# Redesigning a nanobody against a DUF2059 domain-containing protein

The target was a DUF2059 domain-containing protein from an unclassified Massilia, possibly a single domain of it: MLREIAIAAVARATSYGITDASAQHLFAGLMMTVSPSFDDHAMVKAYLTNPNVPQAERLSQMIAQLPDQTWEQIVRTKRYDALFELEPGQVGGLS

The starting binder was a 117-residue nanobody (VHH): QVQLQESGGGLVEAGGSLRLSCLGSGLDLSYYKMGWFRQAPGKEREFVASISWDGSSTNYADSVKGRFTISRDNAKNTVYLQMSSLKPEDTAVYYCAGALRSVYVVWGQGTQVTVSS

Here is the predicted structure of the unmutated complex.
């Protein structure tokens, strides 16, 4: 459900220390439009945890800088992950 | 629920004008490059126009340059396509889409535009 994705987005963004409301809405938007697991990608994690960038700016900086090839890779792997479950490391379930 | 919702399509005479709207619902469009695409019966979906996240840059397919104008109002979370000097060849379903860089990641359901001669 989209509501469950929004709740997960707030929780997951907060786990990275991203507490700005606009940044959390963007996190949820990326889960809905790109992939529910977009933040599993190593390059994404690097941006989300970058201590040299204020937490509120990490996502927008990532959007400005992440290359097309990486976005395409994330979208491609989303279809596989969406078939099994949204939780990290889970491969067994089909929806 | 619906992330992009197009409106403003319909039947219009050749030489006429229409304005399409694309509303972001539950999705903040100000982070996305926005575009319009169209698909005529039996044809592949084709690019029409795009506009950068801040509105500072636009791009158009050659077939619509000078006739169509894309714009956005981020305060209203809406993207527009102003279509003028319409031709029967412009008949298609028009789709709004949002992109991160050059990768389109979200699509609307489409609105029908029919231009009669």
């Amino acid at each position: 459900m989209l509501r469950e994705i929004a709740i997960a987005a707030v929780a997951r963004a907060t786990s990275y220390g991203i507490t700005d409301a606009s940044a959390q809405h963007l996190f949820a938007g990326l889960m809905m439009t790109v992939s529910p697991s977009f933040d599993d990608h190593a390059m994404v994690k690097a941006y989300l945890t970058n201590p040299n960038v204020p937490q509120a700016e990490r996502l927008s900086q990532m959007i400005a800088q992440l290359p097309d090839q990486t976005w395409e890779q994330i979208v491609r792997t989303k279809r596989y992950d969406a078939l099994f479950e949204l939780e990290p490391g889970q491969v067994g379930g089909l929806s | 629920q619906v992330q992009l919702q197009e409106s403003g399509g319909g039947l219009v005479e050749a030489g006429g004008s229409l304005r399409l709207s694309c509303l972001g619902s539950g999705l903040d469009l100000s982070y996305y490059k926005m575009g319009w695409f169209r698909q005529a019966p039996g044809k592949e979906r084709e690019f029409v126009a795009s506009i950068s996240w801040d509105g500072s840059s636009t791009n158009y397919a050659d077939s619509v340059k000078g006739r169509f104008t894309i714009s956005r109002d981020n305060a209203k979370n809406t993207v527009y396509l102003q279509m003028s000097s319409l031709k029967p060849e412009d008949t298609a379903v028009y789709y709004c889409a949002g992109a991160l860089r050059s990768v389109y990641v979200v699509w609307g359901q489409g609105t029908q535009v029919t231009v009669s001669s």

The site was largely helical. The nanobody's CDR1 lay against target L26, G29 and T33, while its CDR3 reached target T33 and V34 and the stretch from I63 to E72. Residues are numbered sequentially along each chain, not by an antibody scheme.

Every structure and binding outcome described here was computed, not measured. Each round mutated the baseline, meaning the best design up to that point, and was judged against it.

## Round 1: Y32N and S102N

Binder Y32, in CDR1, packed against target T33 and hydrogen-bonded to it. Binder S102, in CDR3, hydrogen-bonded to target D68 through both backbone and side chain. Both became asparagine.

The double variant showed much poorer predicted binding and was discarded. It could not be placed reliably on the target. Asparagine can form hydrogen bonds, but its reach differs from that of either original residue. The loss could not be assigned to one mutation.

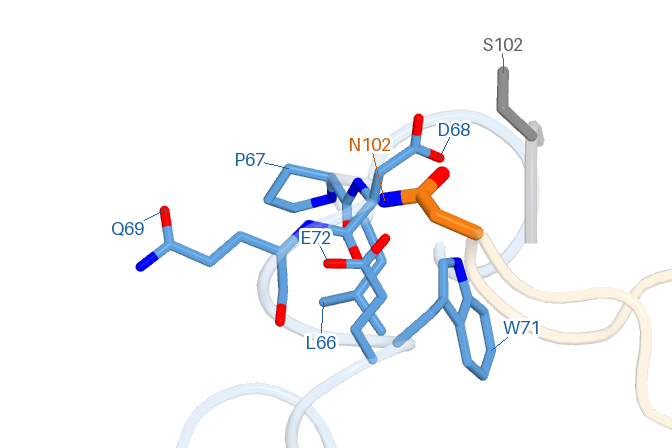
S102N, overlaid on the baseline pose near target P67, D68 and W71, with the old side chain gray, the new one orange and target residues blue. These views use one predicted model apiece and draw its polar contacts as dashes; a bond that most other predictions lack is treated as absent in the text.

## Round 2: Y32L

Binder Y32 was next changed alone, replacing the tyrosine at target T33 with leucine.

In our computational screen, Y32L was predicted to weaken binding greatly, and it was set aside. No dependable pose emerged. Leucine is hydrophobic but has neither a ring nor a hydroxyl, so hydrophobicity alone was apparently insufficient beside the partly polar threonine.

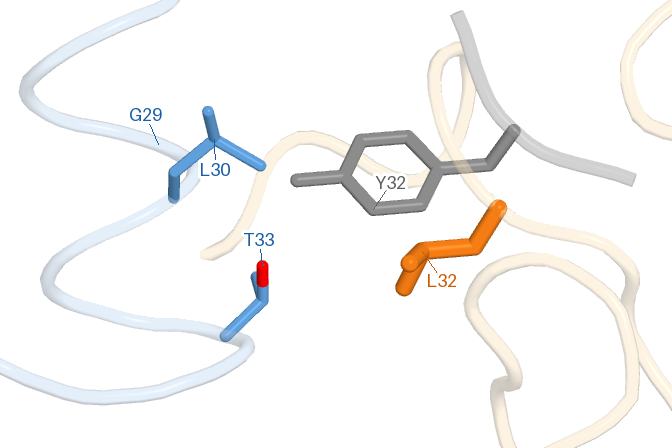
Y32L beside target G29, L30 and T33.

## Round 3: W53R

Binder W53, in CDR2, had no persistent contact with the target. The mutation exchanged its large aromatic ring for a flexible, positively charged side chain.

According to the prediction, W53R made the binder far worse at holding the target, so the baseline stood. The variant's position was uncertain, and the contacts did not explain the loss.

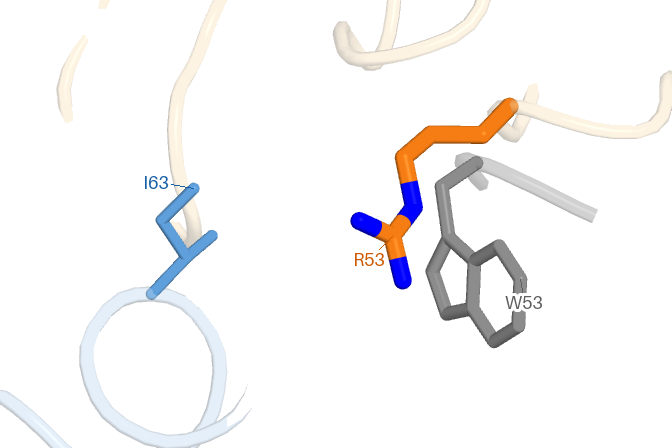
W53R and target I63.

## Round 4: Y31N

Binder Y31, in CDR1, rested against target L26. It was replaced by the smaller, polar asparagine.

Following Y31N, the target was expected to be bound less well than by the baseline, and the mutation was dropped. The model gave no trustworthy arrangement of the complex. A short amide probably covered the leucine less effectively than a broad aromatic face.

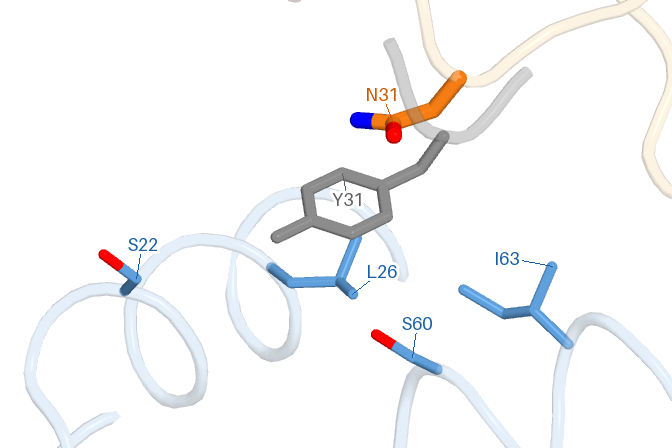
Y31N among target S22, L26, S60 and I63.

## Round 5: L100Y

Binder L100, in CDR3, packed against the hydrophobic target residues I63 and W71. Tyrosine introduced a longer, more rigid side chain with a polar tip.

Once L100Y was introduced, the modelled interaction weakened, and leucine was retained. The variant had no well-defined pose. The space beside I63 and W71 may have suited a branched aliphatic group better than a ring.

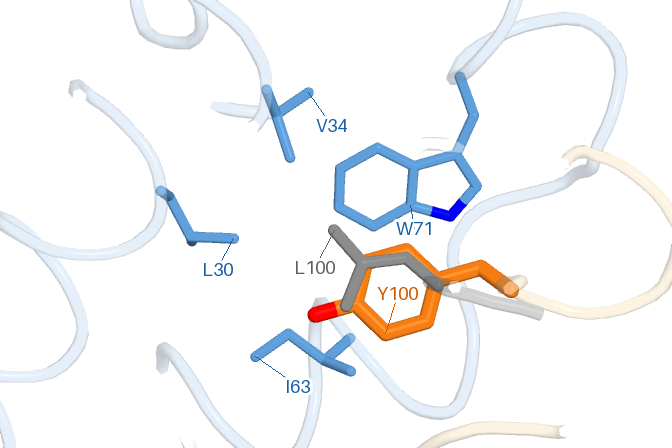
L100Y with target L30, V34, I63 and W71.

## Round 6: R101L

Binder R101, in CDR3, hydrogen-bonded to the backbone of target A64 and L66 and lay against P67 and W71. It was changed to leucine.

The R101L variant showed far poorer predicted binding and was not kept. No reliable complex was obtained. Leucine would have retained considerable bulk while offering no side-chain hydrogen bonds, possibly an unfavorable combination beside the target's polar backbone.

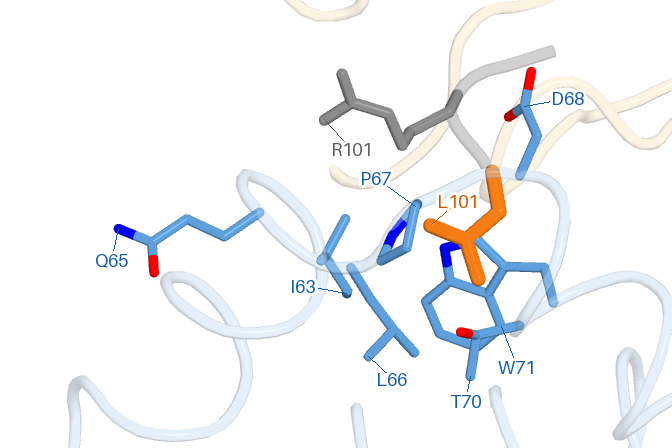
R101L, overlaid on the baseline pose near target L66, P67, D68 and W71.

## Round 7: Y31L

This mutation returned to binder Y31 and offered target L26 a leucine partner in place of the ring.

The screen predicted that Y31L would weaken binding sharply, and the baseline was unchanged. Again the pose was uncertain. Since both a polar and a nonpolar replacement had fallen short, tyrosine's shape seemed more important than hydrophobicity alone.

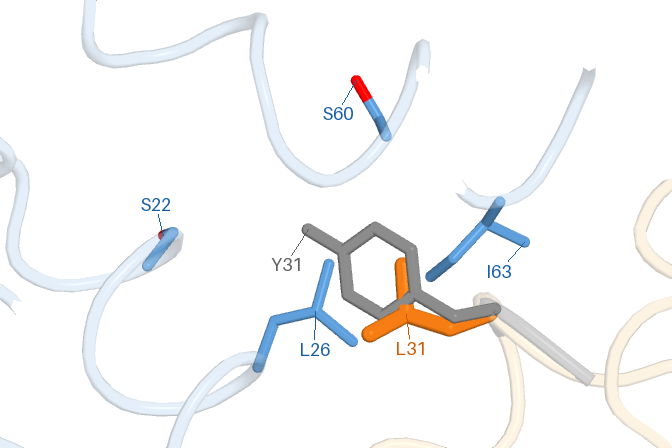
Y31L, overlaid on the baseline pose near target L26, S60 and I63.

## Round 8: V105G

Binder V105, in CDR3, packed against target T33 and V34. Glycine removed its side chain entirely.

By the prediction, V105G left the binder much less able to hold the target, and it was rejected. The model could not settle on a binding position. Lost nonpolar packing was a plausible cause, although extra backbone flexibility may also have contributed.

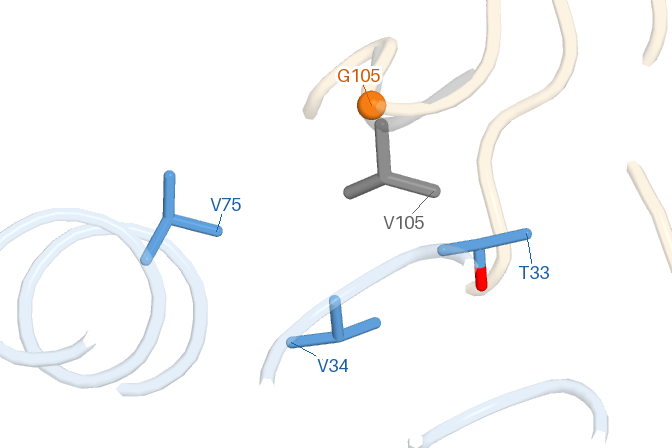
V105G, overlaid on the baseline pose near target T33, V34 and V75.

## Round 9: V103N

Binder V103, in CDR3, lay against target D68, W71 and E72. Asparagine is similar in size but polar.

After V103N, the target was expected to be bound far more weakly, so valine stayed. No credible pose was found. Despite the neighboring acidic groups, this position probably needed a nonpolar surface against the tryptophan.

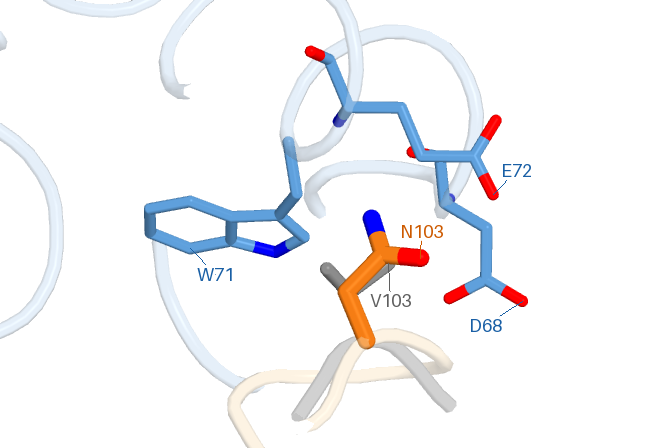
V103N, overlaid on the baseline pose near target D68, W71 and E72.

## Round 10: R101G

Binder R101 was replaced by glycine, removing the side chain that reached target A64, L66, P67 and W71.

With R101G in place, the modelled interaction strengthened greatly, and this variant became the baseline. G101 only grazed target D68 and W71. Binder Y31 gained packing against target I63, while binder S102 lost its side-chain hydrogen bond to D68 but kept the backbone one.

Glycine may have relieved crowding or permitted a backbone conformation that seated CDR3 better. Either reading would fit round 6, since leucine offered neither benefit. A residue with extensive contacts was therefore not necessarily the best choice for its position.

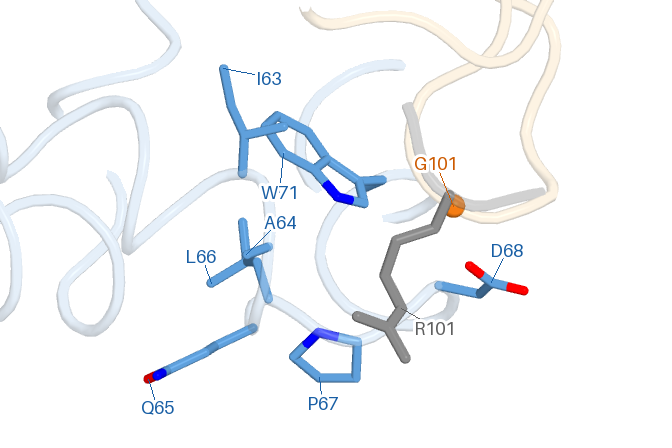
R101G near target A64, L66, P67, D68 and W71.

## Round 11: S102Y

In the R101G baseline, binder S102 hydrogen-bonded to target D68 through its backbone. Tyrosine added a large ring at this point.

The S102Y variant showed much poorer predicted binding and was abandoned. Y102 packed against target D68 and E72, but the backbone hydrogen bond disappeared. Binder L100 also lost contact with target I63, and binder V103 with D68. The ring probably displaced the loop, costing more than its own packing supplied.

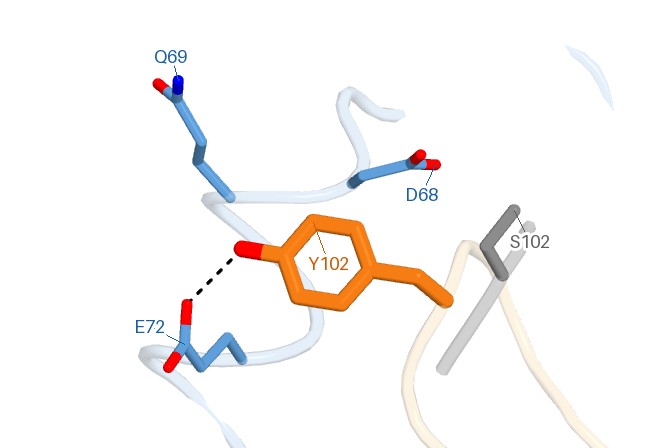
S102Y beside target D68, Q69 and E72.

## Round 12: V106E

Binder V106, at the end of CDR3, packed against target T33. Glutamate introduced a negative charge there.

Our screen predicted weaker binding for V106E, and it was not carried forward. E106 still lay against T33, and binder S102 regained its side-chain hydrogen bond to target D68. The contacts thus gave no clear explanation, though partly burying a charge without a partner may have been costly.

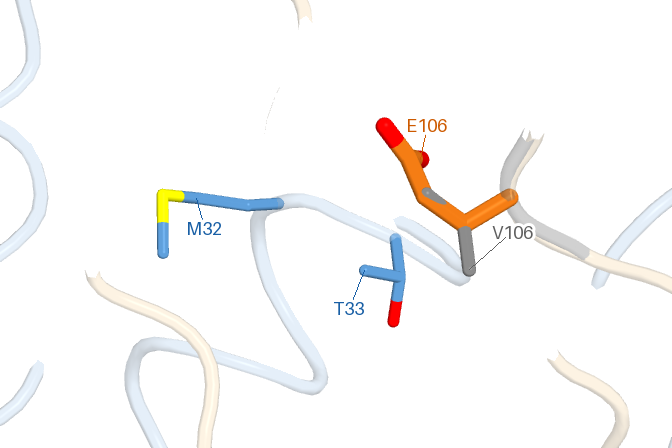
V106E beside target M32 and T33.

## Round 13: G26F

Binder G26, in CDR1, only brushed target H25 and M32. Phenylalanine supplied a large hydrophobic side chain where there had been none.

According to the prediction, G26F made the binder better at holding the target, and it joined R101G in the baseline. F26 packed against target L2, H25 and M32, and a backbone hydrogen bond linked it to H25. The ring probably covered nonpolar surface that glycine had left unused.

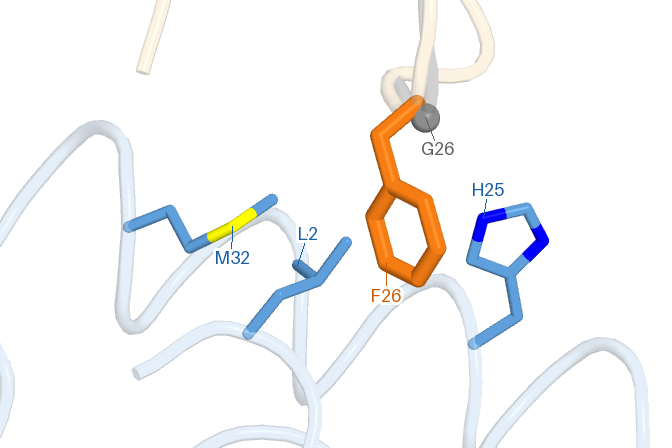
G26F with target L2, H25 and M32.

## Round 14: Y31R

Binder Y31, still lying against target L26, was changed to the long, charged arginine.

Following Y31R, the target was expected to be bound less well, so tyrosine remained. R31 packed against target L26 and S60 and hydrogen-bonded to S60, while binder Q1 gained contact with target L2. These additions apparently did not compensate for exchanging a flat ring for a flexible chain.

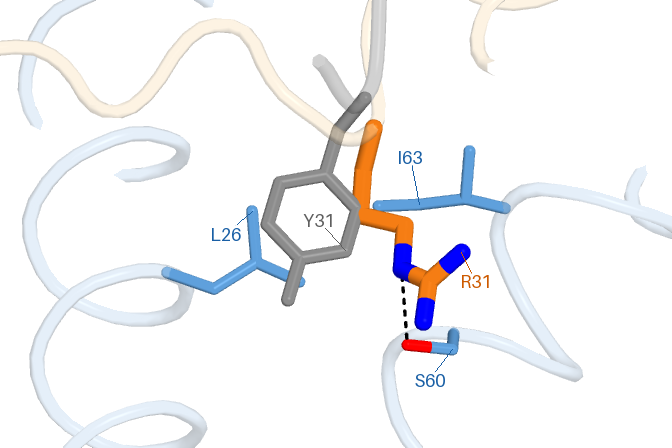
Y31R among target L26, S60 and I63.

## Round 15: L27F and W53R

Binder L27, in CDR1, packed against target G29 and T33, whereas binder W53 had no lasting target contact. They became phenylalanine and arginine, respectively.

Once both mutations were introduced, the modelled interaction strengthened, and the pair entered the baseline. F27 packed against target T33, and R53 only skimmed target I63. Binder Q3, in the framework, gained a hydrogen bond to the backbone of target M32, while binder F26 lost its packing and hydrogen bond with H25.

These shifts suggested that CDR1 and the nearby framework had resettled, but neither mutation could be credited individually. W53R alone had been strongly unfavorable in round 3, on a different baseline, and L27F was never tested alone.

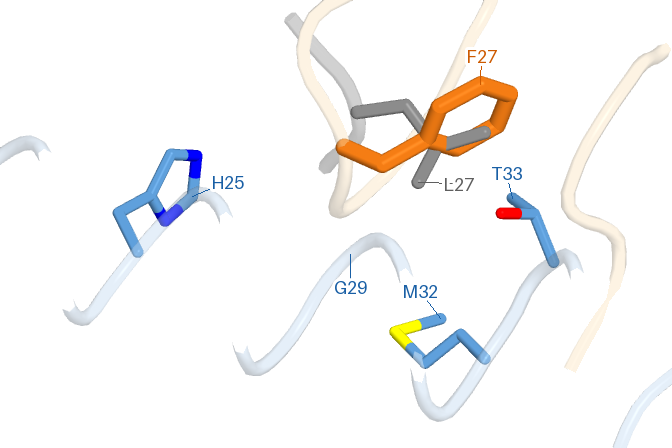
L27F near target H25, G29, M32 and T33.

## Round 16: Y32E and L100P

Binder Y32, the packing and hydrogen-bonding partner of target T33, became glutamate. Binder L100, which lay against target I63 and W71, became proline.

This variant showed far poorer predicted binding and was discarded. It could not be positioned with confidence. Glutamate replaced a ring with a charge, and proline shortened the hydrophobic reach while constraining the backbone. Either could have been responsible, as both positions had been sensitive to single mutations.

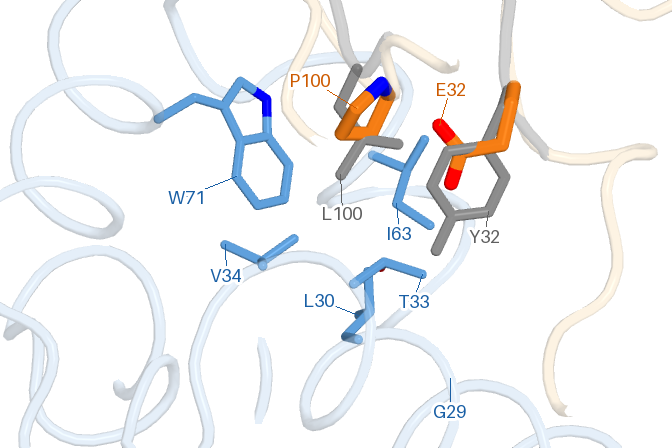
Y32E and L100P, overlaid on the baseline pose near target L30, T33, I63 and W71.

## Round 17: Y31A

Binder Y31 packed against both target L26 and I63 in this baseline. Alanine cut its side chain back to a methyl group.

In the computational screen, Y31A was predicted to weaken binding, and it was not adopted. A31 hardly reached either residue. Binder Y32 gained a hydrogen bond to the backbone of target G29, and binder L100 gained packing against target L30, but these apparently could not replace the ring's coverage.

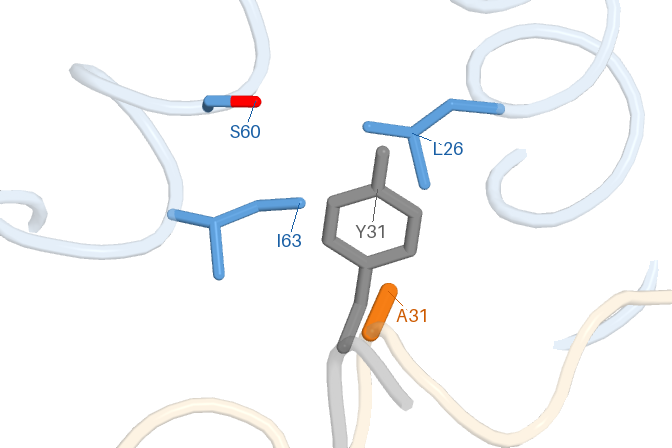
Y31A with target L26, S60 and I63.

## The final design and what the target favored

The best design came from round 15 and carried G26F, L27F, W53R and R101G. Its interface was modelled with confidence, and its predicted binding was far better than that of the starting nanobody.

Its sequence was: QVQLQESGGGLVEAGGSLRLSCLGSFFDLSYYKMGWFRQAPGKEREFVASISRDGSSTNYADSVKGRFTISRDNAKNTVYLQMSSLKPEDTAVYYCAGALGSVYVVWGQGTQVTVSS

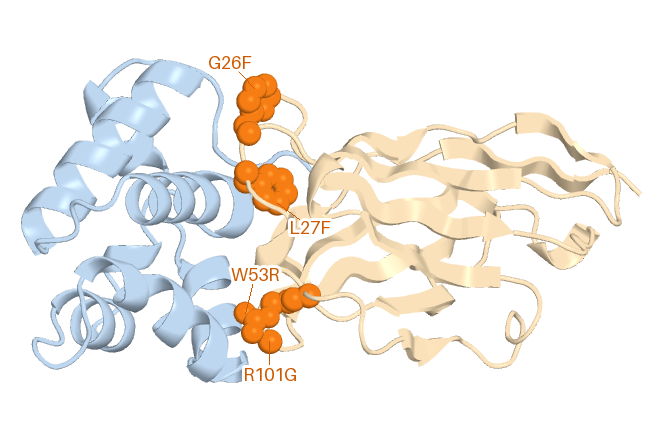
The final complex, with the target pale blue, the binder pale orange and the side chains that differ from the start shown as orange spheres.

In CDR1, the predictions favored aromatic side chains: binder F26 against target L2 and M32, Y31 across L26 and I63, and Y32 packing against and hydrogen-bonding to T33. Binder F27 also met T33, although it was supported only together with R53. Framework Q1 and Q3 extended the interface to target M1 and M32.

In CDR3, they favored compact nonpolar residues: binder L100 against target I63 and W71, V103 against W71 and its acidic neighbors, V105 against T33 and V34, and V106 against T33. Glycine was preferred at binder position 101, followed by a small serine whose backbone bonded to target D68.

The predictions argued against replacing either CDR1 tyrosine, placing bulk at binder positions 101 or 102, putting a ring at 100, removing the side chain at 105, or adding polarity or charge at 103 or 106. Overall, they favored close, mostly nonpolar packing over additional hydrogen bonds.